# Fitting a nanobody to a DUF2147 domain

The target, a DUF2147 domain-containing protein from Alphaproteobacteria, presents aromatic and aliphatic side chains interspersed with carboxylates, amides and backbone polar groups. A binder must cover the nonpolar surface while compensating for the water it strips from those polar groups. Here, all structures and binding effects are inferred by computation, not observed in experiments.

Target sequence: MTRFLSWAAALGLAALTAAPALAASASPVGSWEVTTGEARYKITACGDNGELCAKLIWLRDDQRTEQNLAVLNKYVVRGAEQTTANEWQGNVLFDGKAYEGRMTLKSTNYMTLKGCSGILCQTYQLTRI

Starting nanobody (VHH): EVQLVESGGGLVQPGGSLRLSCTTSTSNIPPFAMGWYRQAPGKQRELVASISSDGRTEYADSMKGRFTISRDNARNTVFLEMNNLTTEDTAVYYCNAKKIPHSFQIVDYWGQGTQVTVSS

Numbering runs sequentially along each chain, not by an antibody scheme. In the starting model, the binder's CDR3 places H102 between target E38 and Y41 and sets F104 among target V76, L113 and Y124, while F32 of CDR1 lies along target L120 to Q122. This design is the first lead.

## 1. H102→N/Q105→V

The H102→N/Q105→V variant is predicted to bind far worse than the starting design. Asparagine replaces a ring that hydrogen-bonds to target E38 and Y41, and valine replaces a glutamine resting on target F94. The variant cannot be placed reliably, and neither mutation can be blamed alone.

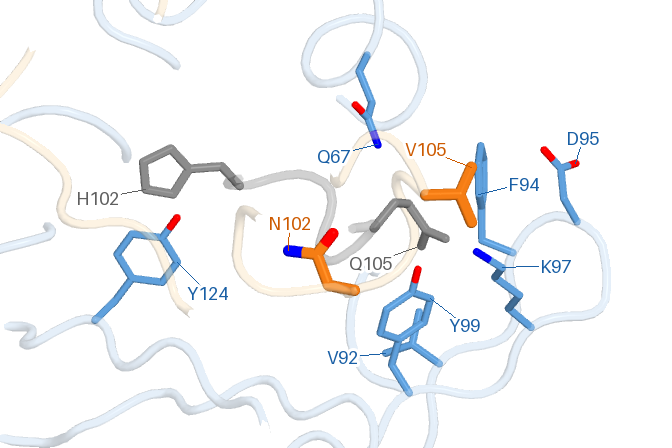
H102→N/Q105→V is overlaid on the earlier pose, with old side chains gray, new ones orange and target residues, including F94 and Y124, blue. Throughout, dashed lines are the polar contacts of just the one model drawn; a bond that most other predictions lack is treated as absent in the text.

## 2. I100→V

Predicted binding strength for I100→V is lower than for the current lead. The CDR3 isoleucine touches target C116 and Q122, and its backbone bonds to target Y124. Valine is just one carbon smaller, but without a dependable pose the cause of the loss remains unclear.

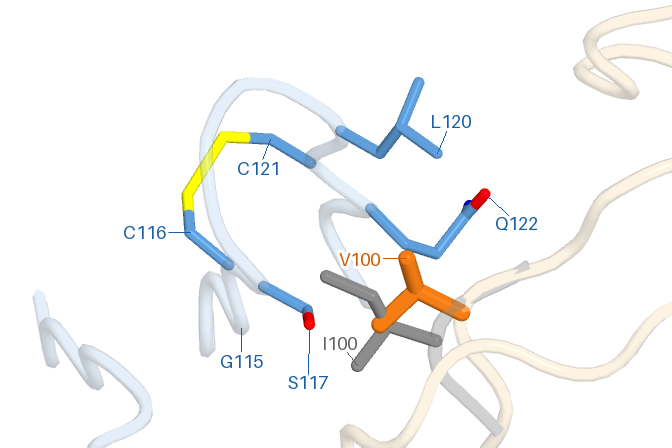
I100→V is shown near target C116, L120 and Q122.

## 3. P101→Y

With P101→Y, modelled binding stays about where it is. Proline only grazes target N68 and Y124, whereas tyrosine lies against target T65, Q67 and N68. Binder I29 and I100 lose contact with target Y124 and C116, respectively, perhaps cancelling the gain. Proline stays.

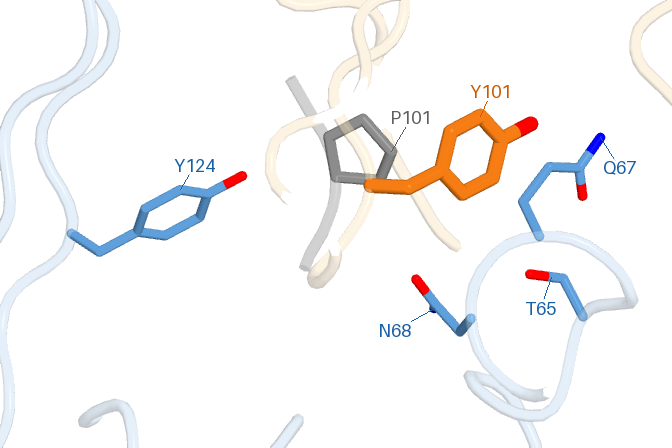
P101→Y appears beside target T65, Q67 and N68.

## 4. F32→N/Q105→S

What F32→N/Q105→S produces is much tighter predicted binding, and it becomes the current lead. In CDR1, aromatic packing along target L120 to Q122 gives way to a hydrogen bond from asparagine to the backbone of target C121. In CDR3, serine largely withdraws from target F94.

Binder S52 and R56 now meet target I119, and binder K98 meets target L120. The smaller side chains may let the nanobody settle against this nonpolar patch, although their separate contributions are unknown.

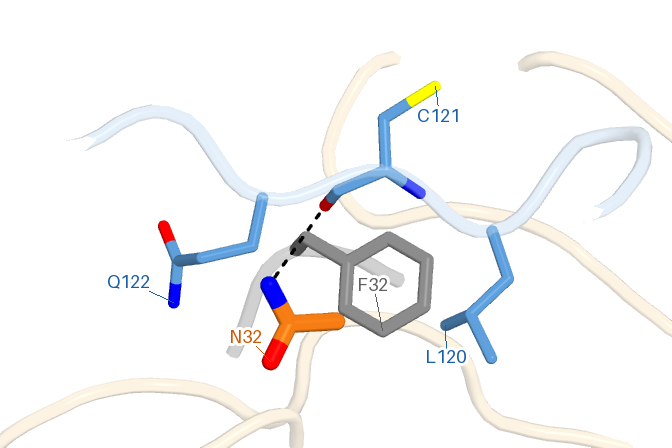
F32→N is shown with target L120, C121 and Q122.

## 5. I100→V

On this background, the I100→V variant is predicted to bind better and becomes the current lead. Valine gives up target C121 but keeps the packing against target F94, L120 and Q122, along with backbone hydrogen bonds to target Q122 and Y124. The same mutation is unfavorable in trial 2, which suggests that the best size here depends on how the surrounding loops sit.

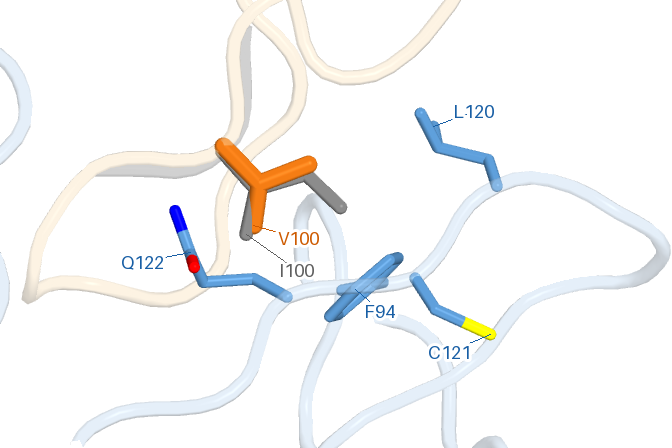
I100→V appears among target F94, L120, C121 and Q122.

## 6. I51→A/F104→P

Computed binding strength for I51→A/F104→P is far lower than for the current lead. Binder I51 scarcely reaches the target, but F104 nestles among target V76, V92, F94, L113 and Y124. Proline removes that ring and constrains the backbone, while alanine might loosen the nanobody's own core. No trustworthy pose emerges to test either idea.

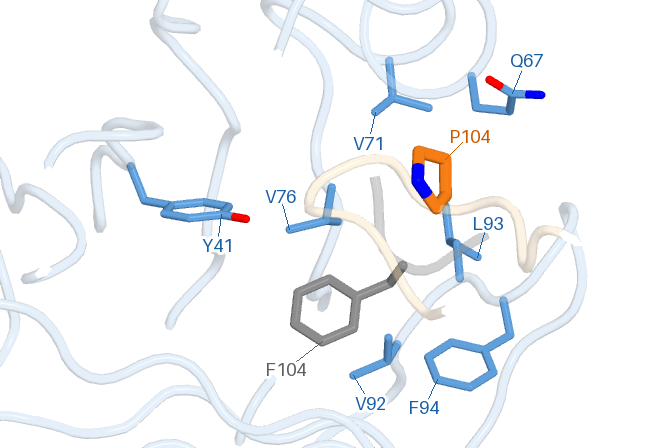
F104→P is overlaid on the earlier pose near target V76, V92 and F94.

## 7. V100→I/P101→T

With V100→I/P101→T, predicted binding gets worse. Isoleucine regains target C121 and threonine adds a hydrogen bond to target N68. However, position 100 loses its backbone bonds to target Q122 and Y124, and binder H102 loses bonds to target Y41 and N68. The added contacts seem to come at the expense of the loop's alignment.

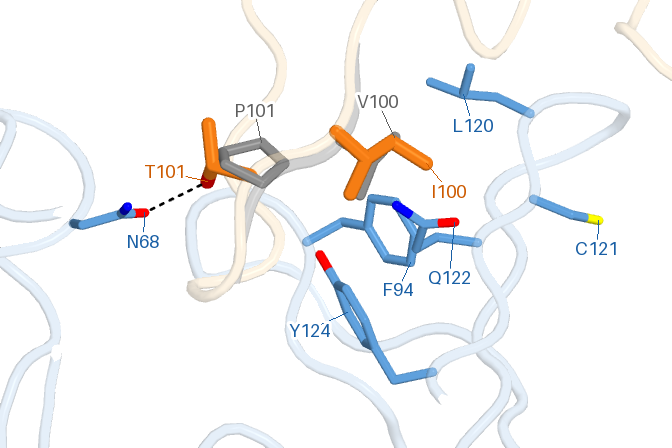
V100→I/P101→T is shown with target N68, C121, Q122 and Y124.

## 8. S52→D/I106→T

The pair S52→D/I106→T produces much weaker modelled binding. Aspartate loses serine's contact with target I119, and binder R56 and E58 release that residue too. Threonine trades isoleucine's packing against target F94 and L120 for a hydrogen bond to target S117. Both mutations bring polarity to nonpolar surface, a plausible cause of the decline.

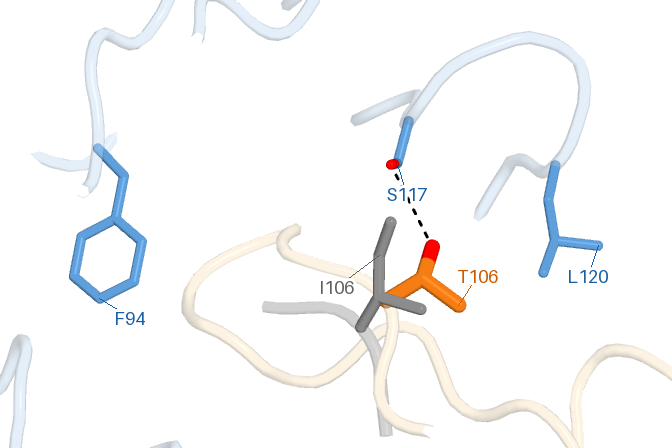
I106→T appears beside target F94, S117 and L120.

## 9. S103→R/I106→L

The S103→R/I106→L variant is expected to bind far worse than the current lead. The small serine sits against target V71, with its backbone bonded to target N68, and arginine may be too bulky there. Leucine shifts the branching of a side chain that touches target F94 and L120. With no reliable pose, either could be responsible.

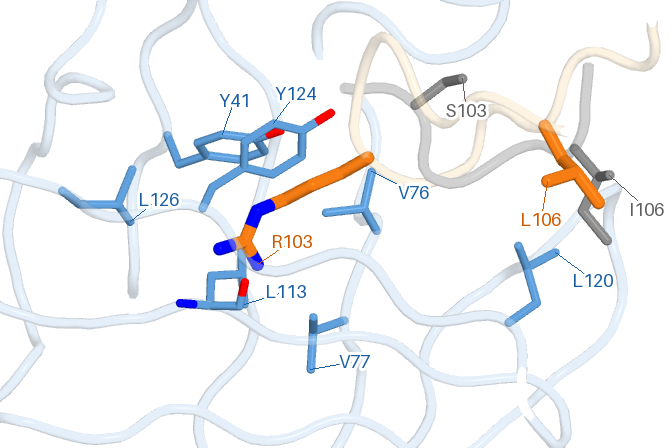
S103→R/I106→L is overlaid on the earlier pose near target Y41, V76 and L120.

## 10. R56→E/H102→G

Predicted affinity for R56→E/H102→G is far below that of the current lead. Glutamate still touches target I119 but cannot donate arginine's hydrogen bond to its backbone. Glycine makes backbone bonds to target E38 and Y41, yet lacks histidine's packing against target A39, Y124 and their neighbors. The pose shifts and binder V100 and S103 each lose a backbone bond, so the disturbance appears to spread along CDR3.

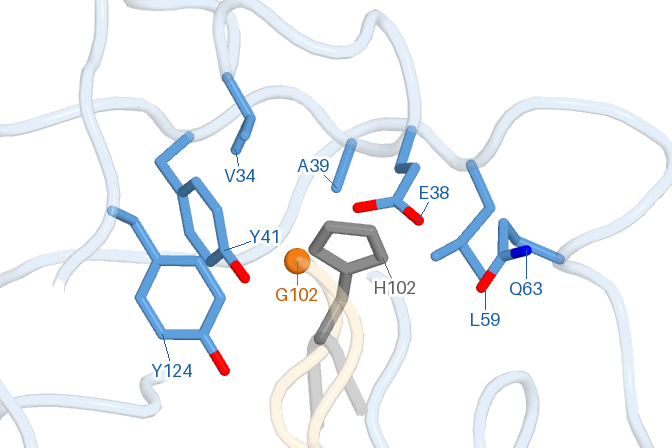
H102→G is shown with target E38, A39, Y41 and Y124.

## 11. P101→G/F104→N

With P101→G/F104→N, computed binding gets much worse. Glycine frees a backbone that, in the current lead, hydrogen-bonds to target Y124. Asparagine offers a small polar amide where phenylalanine covers target V76, V92 and F94. Added flexibility and lost hydrophobic burial are both plausible costs, though the bound arrangement is uncertain.

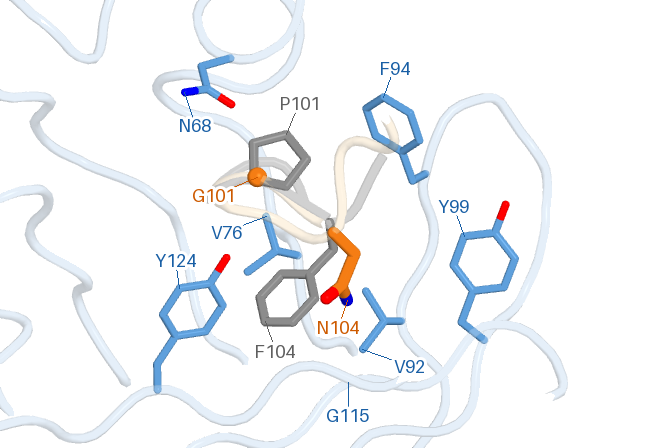
P101→G/F104→N appears with target N68, V76, F94 and Y124.

## 12. H102→E/I106→L

What H102→E/I106→L produces is far weaker predicted binding. No convincing pose is found, but glutamate in histidine's place would bring a negative charge close to target E38. Repulsion is only one possible reason, since leucine may also disturb the fit against target F94 and L120, and it is present in trial 9 as well.

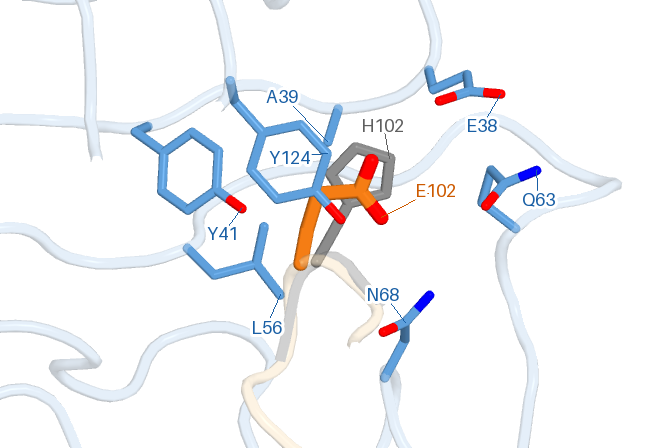
H102→E is overlaid on the earlier pose near target E38, Y41 and Q63.

## 13. A33→L

The A33→L variant is predicted to bind far worse than the current lead. Alanine in CDR1 only brushes target L120, whereas leucine reaches both target I119 and L120, and binder S52 loses its contact with target I119. This modest exchange does not readily explain so large a decline.

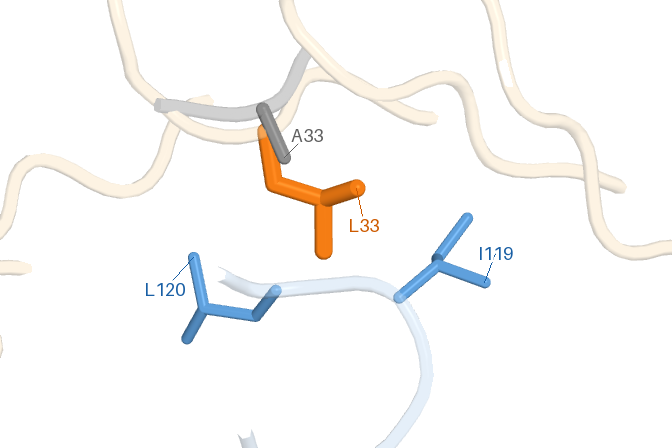
A33→L is shown beside target I119 and L120.

## 14. T57→I/V100→M

Modelled binding strength for T57→I/V100→M is lower than for the current lead. Position 57 hardly reaches target I119 with either side chain. Methionine preserves valine's backbone hydrogen bonds but loses target F94, as do binder F104 and I106. The longer chain may disrupt their shared packing around that ring, even though binder S105 now touches it.

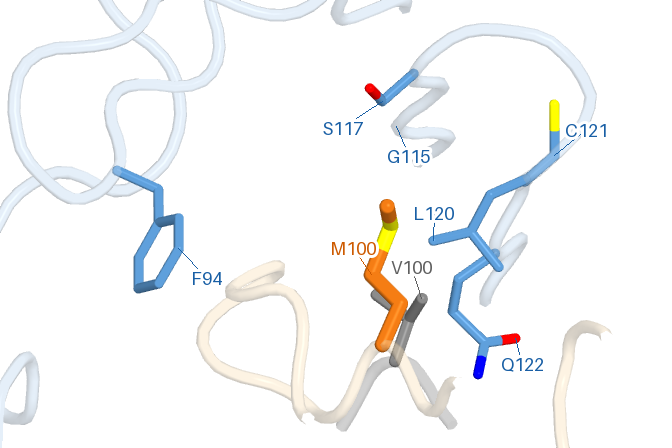
V100→M appears among target F94, L120 and Q122.

## 15. S50→M

With S50→M, predicted binding stays roughly level. Serine and methionine both merely skim target I119 from CDR2, so the added hydrocarbon apparently finds little to cover. New contacts elsewhere, including a backbone bond from binder I106 to target D95, bring no clear benefit, and serine is kept.

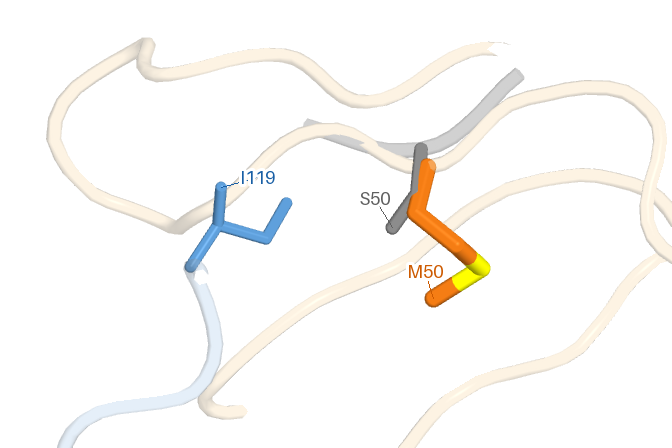
S50→M is shown near target I119.

## 16. A33→L/H102→P

The pair A33→L/H102→P produces tighter predicted binding and becomes the current lead. Leucine again covers target I119 and L120. Proline gives up histidine's side-chain hydrogen bonds but retains packing against target A39 and Y124 and a backbone bond to target Y41. Binder P101 and S103 gain contact with target N68, and the backbone of binder I106 bonds to target D95.

Only the proline separates this variant from trial 13, so it helps when L33 is present, perhaps by holding CDR3 in a compatible shape. Its effect without L33 is untested.

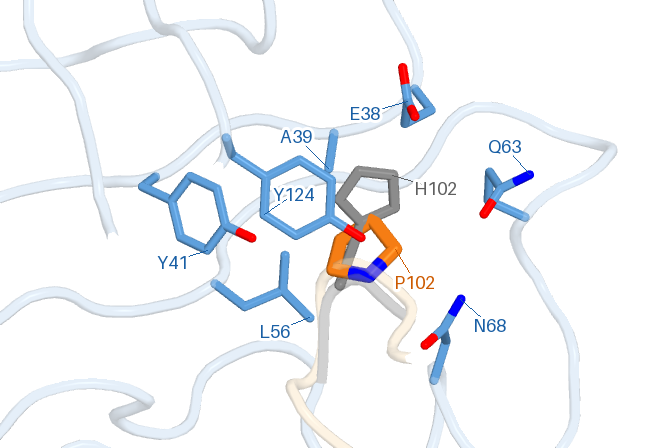
H102→P appears with target A39, Y41, N68 and Y124.

## 17. P101→L/I106→V

The P101→L/I106→V variant is expected to bind about as well as the current lead. Leucine keeps proline's contacts and adds target Q67, while valine preserves isoleucine's contacts with target F94, D95 and L120. These nonpolar replacements seem tolerated together, but they are not carried forward.

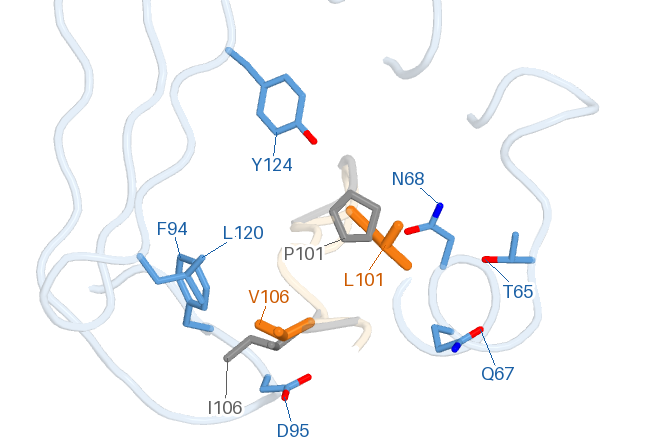
P101→L/I106→V is shown with target Q67, N68, F94 and L120.

## 18. D54→E/R56→S

Computed binding strength for D54→E/R56→S is about level with the current lead, which is retained. Neither acid at position 54 makes lasting contact with the target, and serine, like arginine, touches target I119. The positive charge at position 56 therefore seems dispensable in this setting.

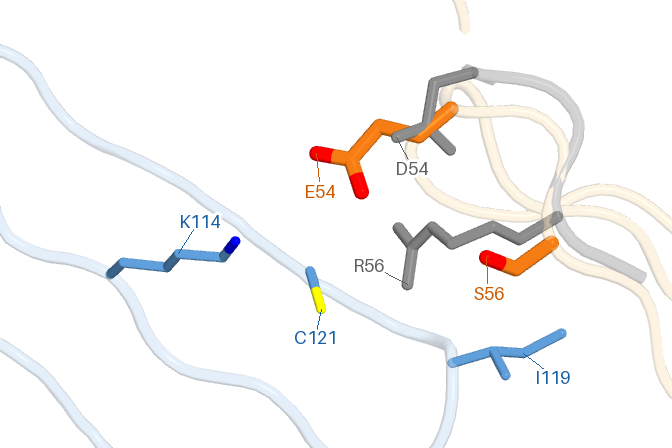
D54→E/R56→S appears near target K114, I119 and C121.

## What the target favors

The best design is that of trial 16. It carries F32→N/A33→L/I100→V/H102→P/Q105→S and is predicted to bind far better than the start, with a confidently modelled interface.

Final sequence: EVQLVESGGGLVQPGGSLRLSCTTSTSNIPPNLMGWYRQAPGKQRELVASISSDGRTEYADSMKGRFTISRDNARNTVFLEMNNLTTEDTAVYYCNAKKVPPSFSIVDYWGQGTQVTVSS

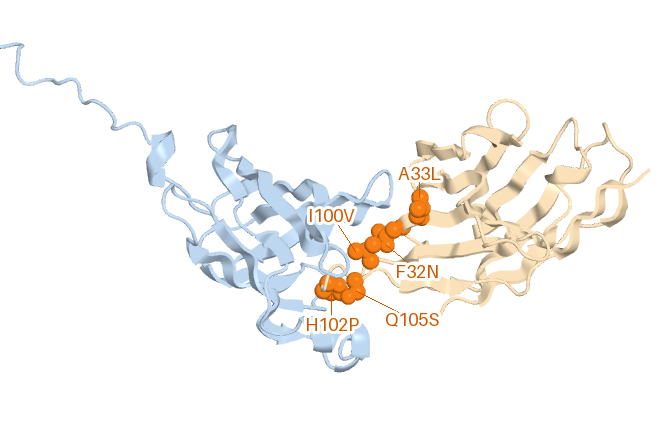
The final complex shows the target in pale blue and the binder in pale orange, with side chains that differ from the start as orange spheres.

The predictions favor a CDR3 that combines nonpolar packing with backbone hydrogen bonds to target Y41, N68, D95, Q122 and Y124. The aromatic binder F104 occupies the hydrophobic patch around target V76, V92 and L113. Compact, branched side chains, valine at binder position 100 and isoleucine or valine at 106, cover target F94 and L120. A small serine fits at binder position 103, while 101 accepts some larger residues.

Outside CDR3, the favored arrangement has binder N32, introduced together with S105, bonding to the backbone of target C121, while binder L33, R56 and K98 cover target I119 and L120. Context matters: V100 is favored only after F32→N/Q105→S, and L33 only alongside P102.

The predictions disfavor variants that remove the ring of binder F104, put asparagine, glycine or glutamate at 102, or put arginine at 103. The same holds for methionine at 100, aspartate at 52, and threonine or leucine at 106. Each of these warnings comes from paired mutations, so it applies most firmly to the combination tried.